Substitutions in a nanobody against a Rhizoctonia solani DRBM domain-containing protein

The target was a DRBM domain-containing protein from Rhizoctonia solani, possibly a single domain of it.

Target sequence: MSTNFSVNPDDFVMKLNNLLQAKGKLNTLSWRETSSGPAHGPEWTISAYINNQEYGYGTHRTKQGARHQAARMALDQLALLDSIDEDDLQEFD

Starting nanobody, numbered sequentially along the chain: QLQLVESGGGLVQAGGSMRLSCAASRNVSDYVMGWHRQAPGKQRELVAKILNKITLYADSVKGRFTISRDNTKNTVYLQMNSLKVEDTAVYYCAAYEIEYEKVYWGQGTQVTVSS

The predicted pose of the binder on its target:
């Protein structure tokens, strides 16, 4: 199975957007971008914030790679937080 | 196999503060930890939960209560400020073991807020 840069079934940014939209919380998502390292080979760090809390971050030589990693981490933490189902926990702020 | 022991409850005046502690019998740094409460005649409700540095609160306590954890002591805290009579309840510590869809509960600690 090949992967390519424009089409990826594991598009975590799209998955994060869709999940938050289904929860009515897409408007609480924001991204913070910084770069570091030498000018000839900088790295990008991108963080995904939901309700002003960092849910994921990624560091990569490209912004797209860093955002992809941040989105994956955010999805993992949301899945853990949302998996509580035995005590009538419906929604959180 | 995981035991949770709450402490710190008691009687407090409205407007006052109280800090609850929940000591875990083993490392819980990878768990979602939470506080729930049950007032007389009501269903148990979520108060707060924490995963890593992410905290979530019920609307009724947001801005007044703070959940935190000290992983070196396997302990989770609930700082309750600006307490109201409606905060009166038994407070339970919970640890959520997601792989097995299991919740571990403490025995609870009574918090009574007097006017």
């Amino acid at each position: 199975m090949s992967t390519n840069f424009s089409v990826n079934p594991d598009d975590f940014v799209m998955k994060l957007n869709n999940l938050l939209q289904a929860k009515g919380k897409l408007n609480t998502l924001s991204w913070r971008e910084t770069s570091s390292g030498p000018a000839h080979g900088p790295e990008w760090t991108i963080s995904a914030y939901i309700n002003n809390q960092e849910y994921g971050y990624g560091t990569h030589r490209t912004k797209q790679g860093a955002r992809h990693q941040a989105a994956r981490m955010a999805l993992d933490q949301l899945a853990l937080l949302d998996s509580i189902d035995e005590d009538d926990l419906q929604e959180f702020d | 196999q995981l035991q949770l022991v709450e402490s710190g409850g008691g009687l407090v005046q409205a407007g006052g503060s109280m800090r609850l502690s929940c000591a875990a019998s083993r490392n819980v740094s990878d768990y979602v930890m939470g506080w729930h409460r049950q007032a007389p005649g009501k269903q148990r409700e979520l108060v707060a939960k924490i995963l890593n540095k992410i905290t979530l609160y019920a609307d009724s306590v947001k801005g007044r209560f703070t959940i935190s954890r000290d992983n070196t002591k396997n302990t989770v805290y609930l700082q309750m400020n600006s307490l109201k009579v409606e905060d009166t309840a038994v407070y339970y510590c919970a640890a959520y073991e997601i792989e097995y869809e299991k919740v571990y509960w403490g025995q609870g600690t009574q918090v009574t807020v007097s006017s």

All structures and effects were computed, not measured, with each outcome drawn from a comparison of predicted interfaces.

1. Y96N/E101K altered CDR3 of the starting binder, where Tyr96 lay against target Ile84 and Glu101 had no stable partner. Predicted affinity increased, and the variant became the template. In a shifted pose, Asn96 hydrogen-bonded to target Ser83, and binder His36 to the backbone of target Ile84. Lys101 made no lasting contact, though its charge may have suited the acidic target. Neither substitution could be credited alone.

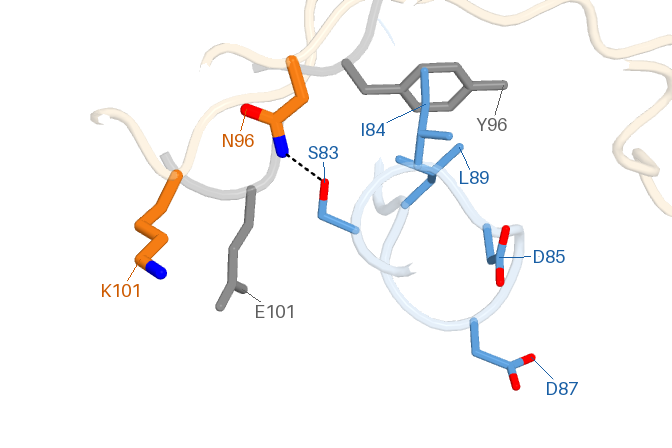
Y96N/E101K near target Ser83, Ile84 and Asp87, with old side chains gray, new ones orange and target residues blue. In every panel, a dashed line is a polar contact in that particular model; a bond that most other predictions lack is treated as absent in the text.

2. A94S/I98V replaced Ala94, which had no regular contact, and Ile98, which rested on target Leu80. Predicted affinity decreased, so the template was kept. Val98 still reached Leu80, but the binder moved, losing the His36 hydrogen bond and contacts from its Val32 and Trp105 to target Leu81 and Leu89, respectively. These losses probably outweighed small gains elsewhere.

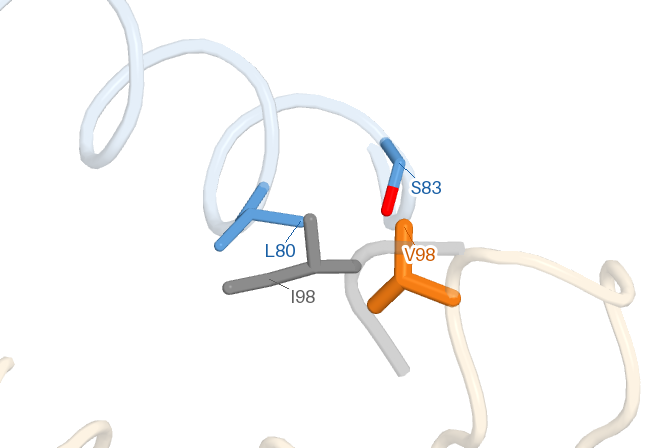
I98V beside target Leu80 and Ser83.

3. In CDR2, N52F/L56F replaced Asn52, hydrogen-bonded to target Gln77, and Leu56, seated on target Leu81. There was a large decrease in predicted affinity. Phe52 only grazed Gln77, and Phe56 only brushed target Lys25. A phenyl ring cannot reproduce an amide's hydrogen bond, and apparently neither ring found compensating packing.

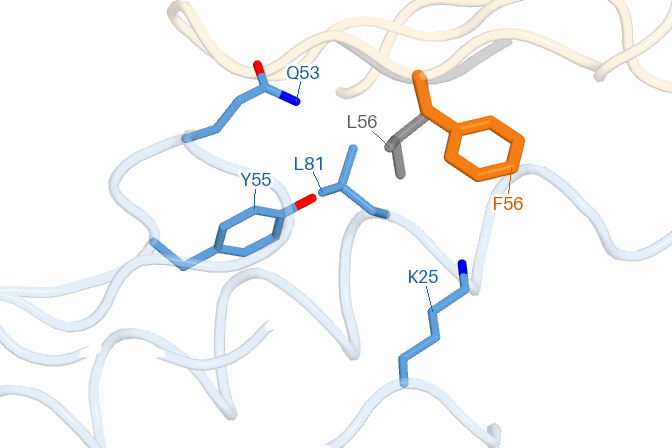
L56F with target Lys25, Gln53, Tyr55 and Leu81.

4. I54Y/I98W enlarged Ile54, which lay across target Tyr55, Gln77 and Leu81, and Ile98, on target Leu80. Predicted affinity decreased steeply. The binder could not be placed reliably, so crowding by the aromatic rings remained a conjecture.

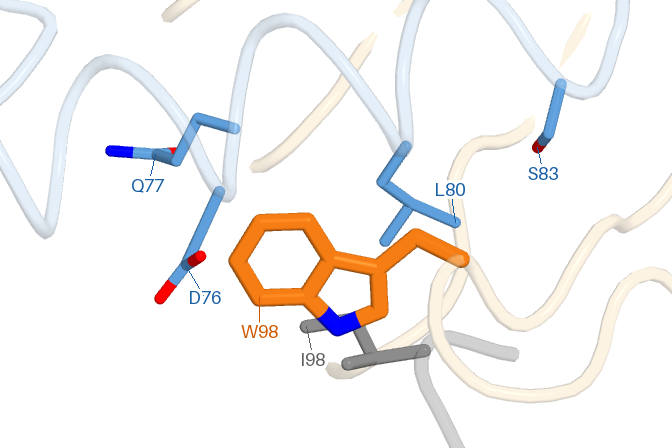
I98W laid onto the earlier design's pose, near target Gln77, Leu80 and Ser83.

5. N52D/E97D put aspartate in place of Asn52, the partner of target Gln77, and Glu97, which skimmed target Leu80. The pair greatly decreased predicted affinity and left the binding mode uncertain. Aspartate lacks asparagine's hydrogen-bond donor and adds charge against an acidic target, either of which might have mattered.

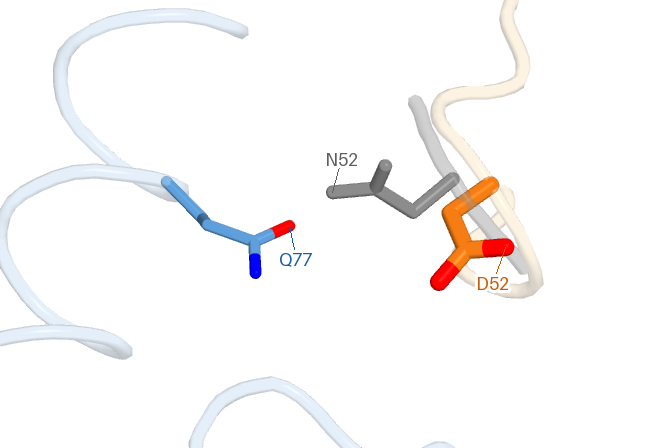
N52D beside target Gln77.

6. V32L/I54V lengthened CDR1's Val32, nestled among target Leu80, Leu81 and Ile84, and shortened Ile54, on target Tyr55, Gln77 and Leu81. Predicted affinity decreased sharply. Leu32 retained only Ile84, Val54 no longer reached Gln77, and the binder's His36 bond disappeared. Since both side chains remained aliphatic, shape seemed to matter as well as hydrophobicity.

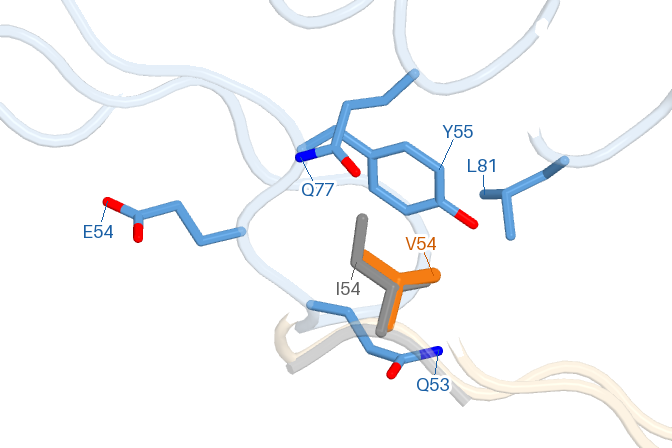
I54V with target Tyr55, Gln77 and Leu81.

7. V32Y/E97M changed Val32 in that same hydrophobic cluster and Glu97 at the fringe of target Leu80. A large decrease in predicted affinity followed, and no dependable pose emerged. Tyrosine may have been too bulky for the space valine occupied.

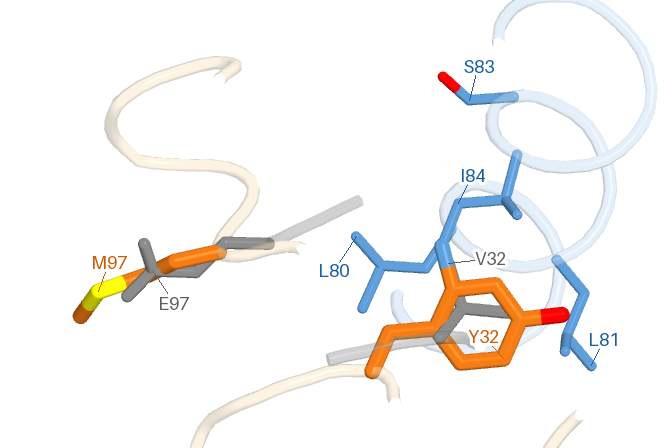
V32Y/E97M near target Leu80, Leu81, Ser83 and Ile84.

8. T55K/K102N exchanged Thr55, whose backbone hydrogen-bonded to target Gln53, and Lys102, which had no persistent contact. Predicted affinity decreased markedly. Lys55 kept the backbone bond and Asn102 stayed unengaged, yet the binder lost the same Val32, His36 and Trp105 contacts as in round 2. Contacts at the substituted sites did not explain the result.

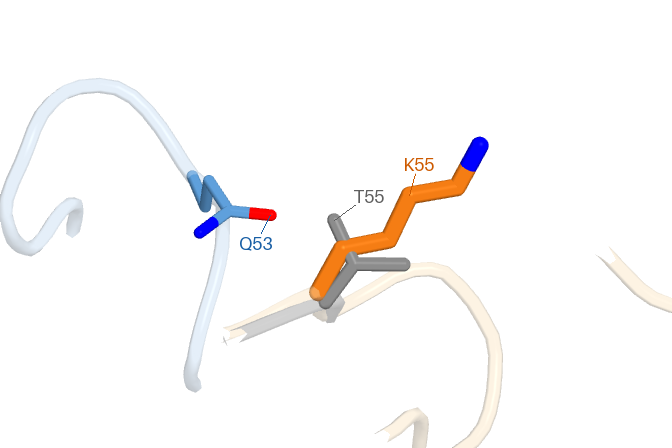
T55K beside target Gln53.

9. M33V/N96D involved Met33, in marginal contact with target Ile84, and Asn96, bonded to target Ser83. The decrease in predicted affinity was large. Val33 remained marginal, while Asp96 kept the bond and also met Ile84, but binder His36 lost its backbone partner. A new carboxylate near the target's acidic tail, or altered packing within the nanobody, could have been responsible.

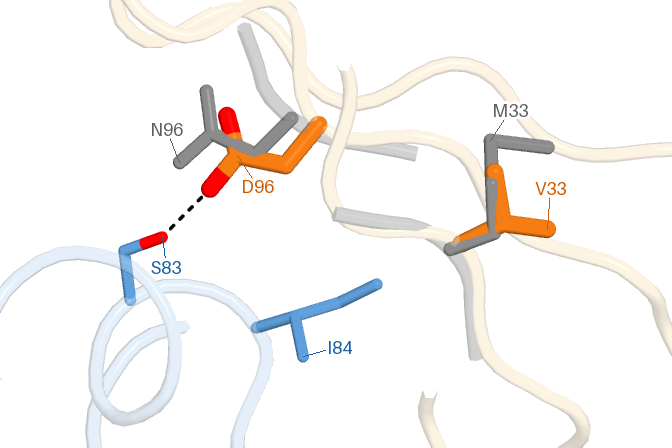
M33V/N96D with target Ser83 and Ile84.

10. L56F/A94F placed phenylalanine at Leu56, which touched target Leu81, and at Ala94, which had no settled contact. Predicted affinity decreased greatly, with no trustworthy model of the complex. Both variants carrying Phe56 had thus fared poorly, hinting that leucine fitted better, although each had a second substitution.

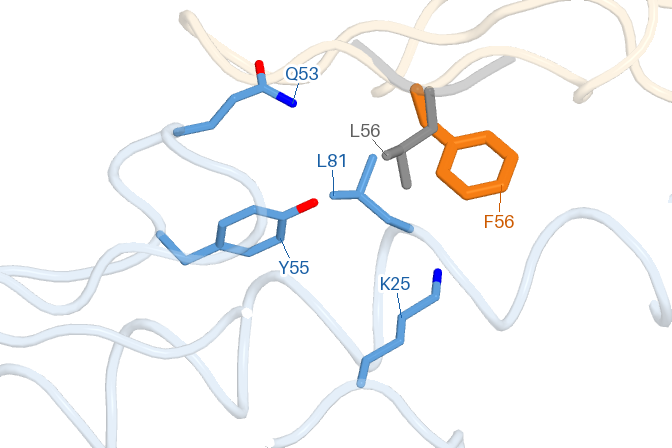
L56F among target Lys25, Gln53, Tyr55 and Leu81.

11. D30W/I98W introduced tryptophans around target Leu80, which Asp30 had grazed and Ile98 had pressed against. This brought a steep decrease in predicted affinity and an unresolved pose. As in round 4, excess bulk was a plausible but unconfirmed cause.

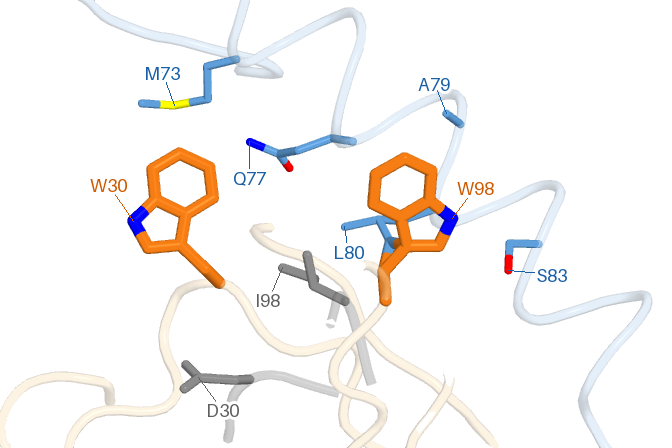
D30W/I98W near target Met73, Gln77, Leu80 and Ser83.

12. I50Y/I98M replaced Ile50, scarcely in reach of target Leu81, and Ile98, on target Leu80. Predicted affinity decreased strongly. Met98 preserved its contact and Tyr50 made no stable one, while binder Val32 parted from both leucines and the His36 bond was lost. The harm therefore appeared to be indirect, through a loosened hydrophobic centre.

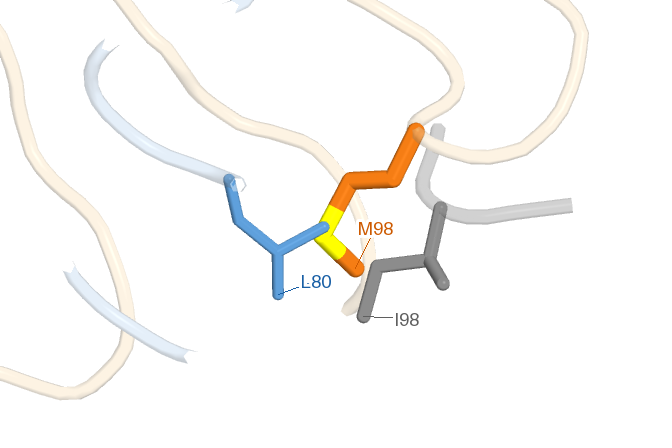
I98M beside target Leu80, with the old binder laid onto the new pose.

13. N96Y/I98P returned tyrosine in place of Asn96, the partner of target Ser83, and substituted proline for Ile98, on target Leu80. Predicted affinity increased, and this variant, still carrying Lys101, became the template. Tyr96 traded the hydrogen bond for packing across target Leu80, Ser83 and Ile84, while Pro98 maintained contact with Leu80. Proline restricts the backbone and may have shaped CDR3 so that the tyrosine covered more of the helix than it originally had, but their effects were not separated.

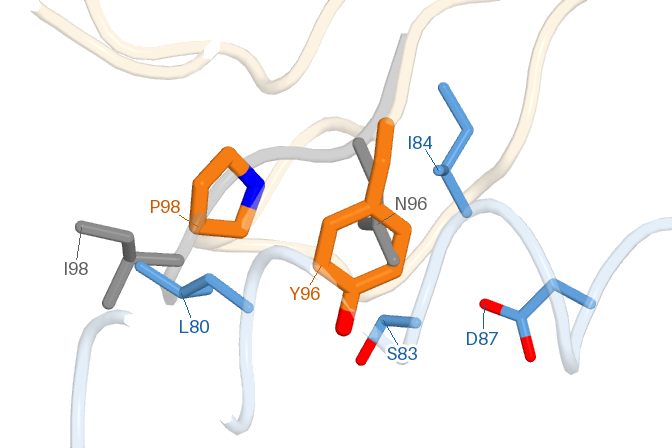
N96Y/I98P with target Leu80, Ser83, Ile84 and Asp87.

14. K49W/T55Q altered CDR2. Lys49 had lain along target Leu81 and Ile84, hydrogen-bonding to the Leu81 backbone and forming a salt bridge with target Asp85; Thr55 had its backbone bond to target Gln53. Against the new template, predicted affinity decreased sharply. Gln55 kept its bond, but Trp49 retained only Ile84, and a new salt bridge from binder Lys53 to target Glu54 did not compensate. Lysine's combination of a nonpolar stem and a charged tip was probably hard to replace.

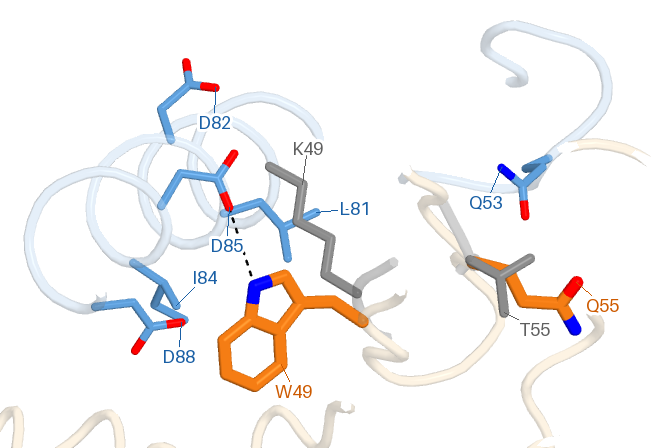
K49W/T55Q near target Gln53, Leu81, Ile84 and Asp85.

15. L51V/A95R changed Leu51, which spanned target Gln77, Leu80 and Leu81, and Ala95, lightly touching target Ile84. The result was a large decrease in predicted affinity. Val51 reached only Leu81, Arg95 found no steady partner, and the shifted binder lost its Lys49 salt bridge. Valine's shorter reach may have contributed, as may the bulk of arginine.

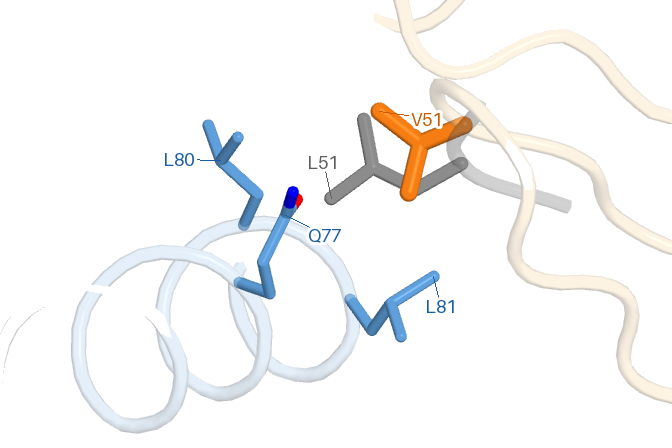
L51V with target Gln77, Leu80 and Leu81.

16. V32D/K101H replaced Val32, amid target Leu80, Leu81 and Ile84, and Lys101, which lacked a fixed contact. Predicted affinity decreased greatly, and the binder's position was uncertain. The cost of burying a carboxylate among nonpolar side chains offered a likely explanation.

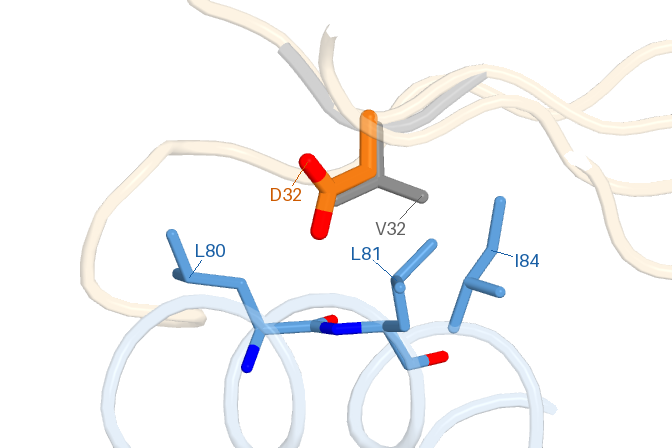
V32D laid onto the earlier design's pose, beside target Leu80, Leu81 and Ile84.

17. I54R/V103K put positive charges at Ile54, on target Tyr55, Gln77 and Leu81, and Val103, at the edge of target Ser83 and Asp87. Predicted affinity decreased steeply. Arg54 hydrogen-bonded to target Gln77 and the backbone of target Glu54, and Lys103 to the Ser83 backbone. However, the pose moved, position 54 left Leu81, and binder Asn52 lost its bond to Gln77. The new polar contacts apparently could not repay these losses.

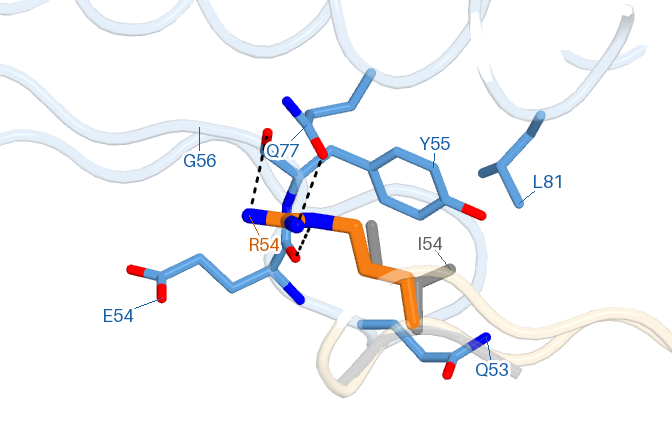
I54R with target Glu54, Tyr55, Gln77 and Leu81.

The best design was the template from round 13. It differed from the start only by I98P/E101K and showed a large increase in predicted affinity over it, with a confidently modelled interface.

Final sequence: QLQLVESGGGLVQAGGSMRLSCAASRNVSDYVMGWHRQAPGKQRELVAKILNKITLYADSVKGRFTISRDNTKNTVYLQMNSLKVEDTAVYYCAAYEPEYKKVYWGQGTQVTVSS

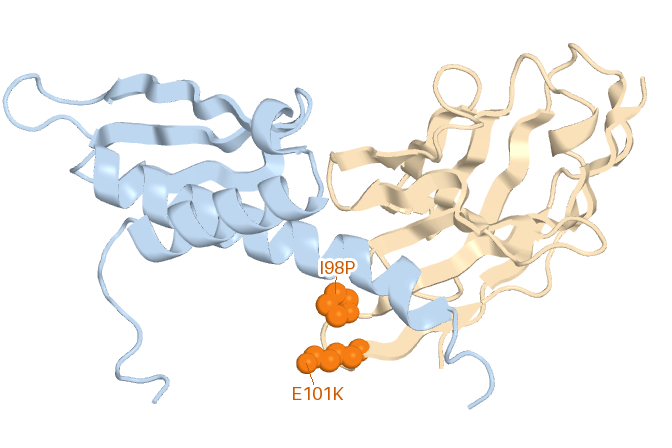
The final complex, with the target pale blue, the binder pale orange and the I98P/E101K side chains as orange spheres.

The predictions favored a closely fitted nonpolar surface over Leu80, Leu81 and Ile84 in the target's helical region. On the binder, this meant aliphatic Val32, Leu51 and Ile54, small Ala94, and aromatic Tyr96 paired with Pro98. Polar anchors surrounded them: binder Lys49 to target Asp85 and the Leu81 backbone, binder Asn52 to target Gln77, and the binder's Thr55 backbone to target Gln53. Because substitutions came in pairs, individual preferences remained inferences. The predictions argued against resizing or charging binder positions 32 and 54, shortening 51, placing large aromatic rings at 49, 52, 56 or 98, and adding negative charge at 52 or 96.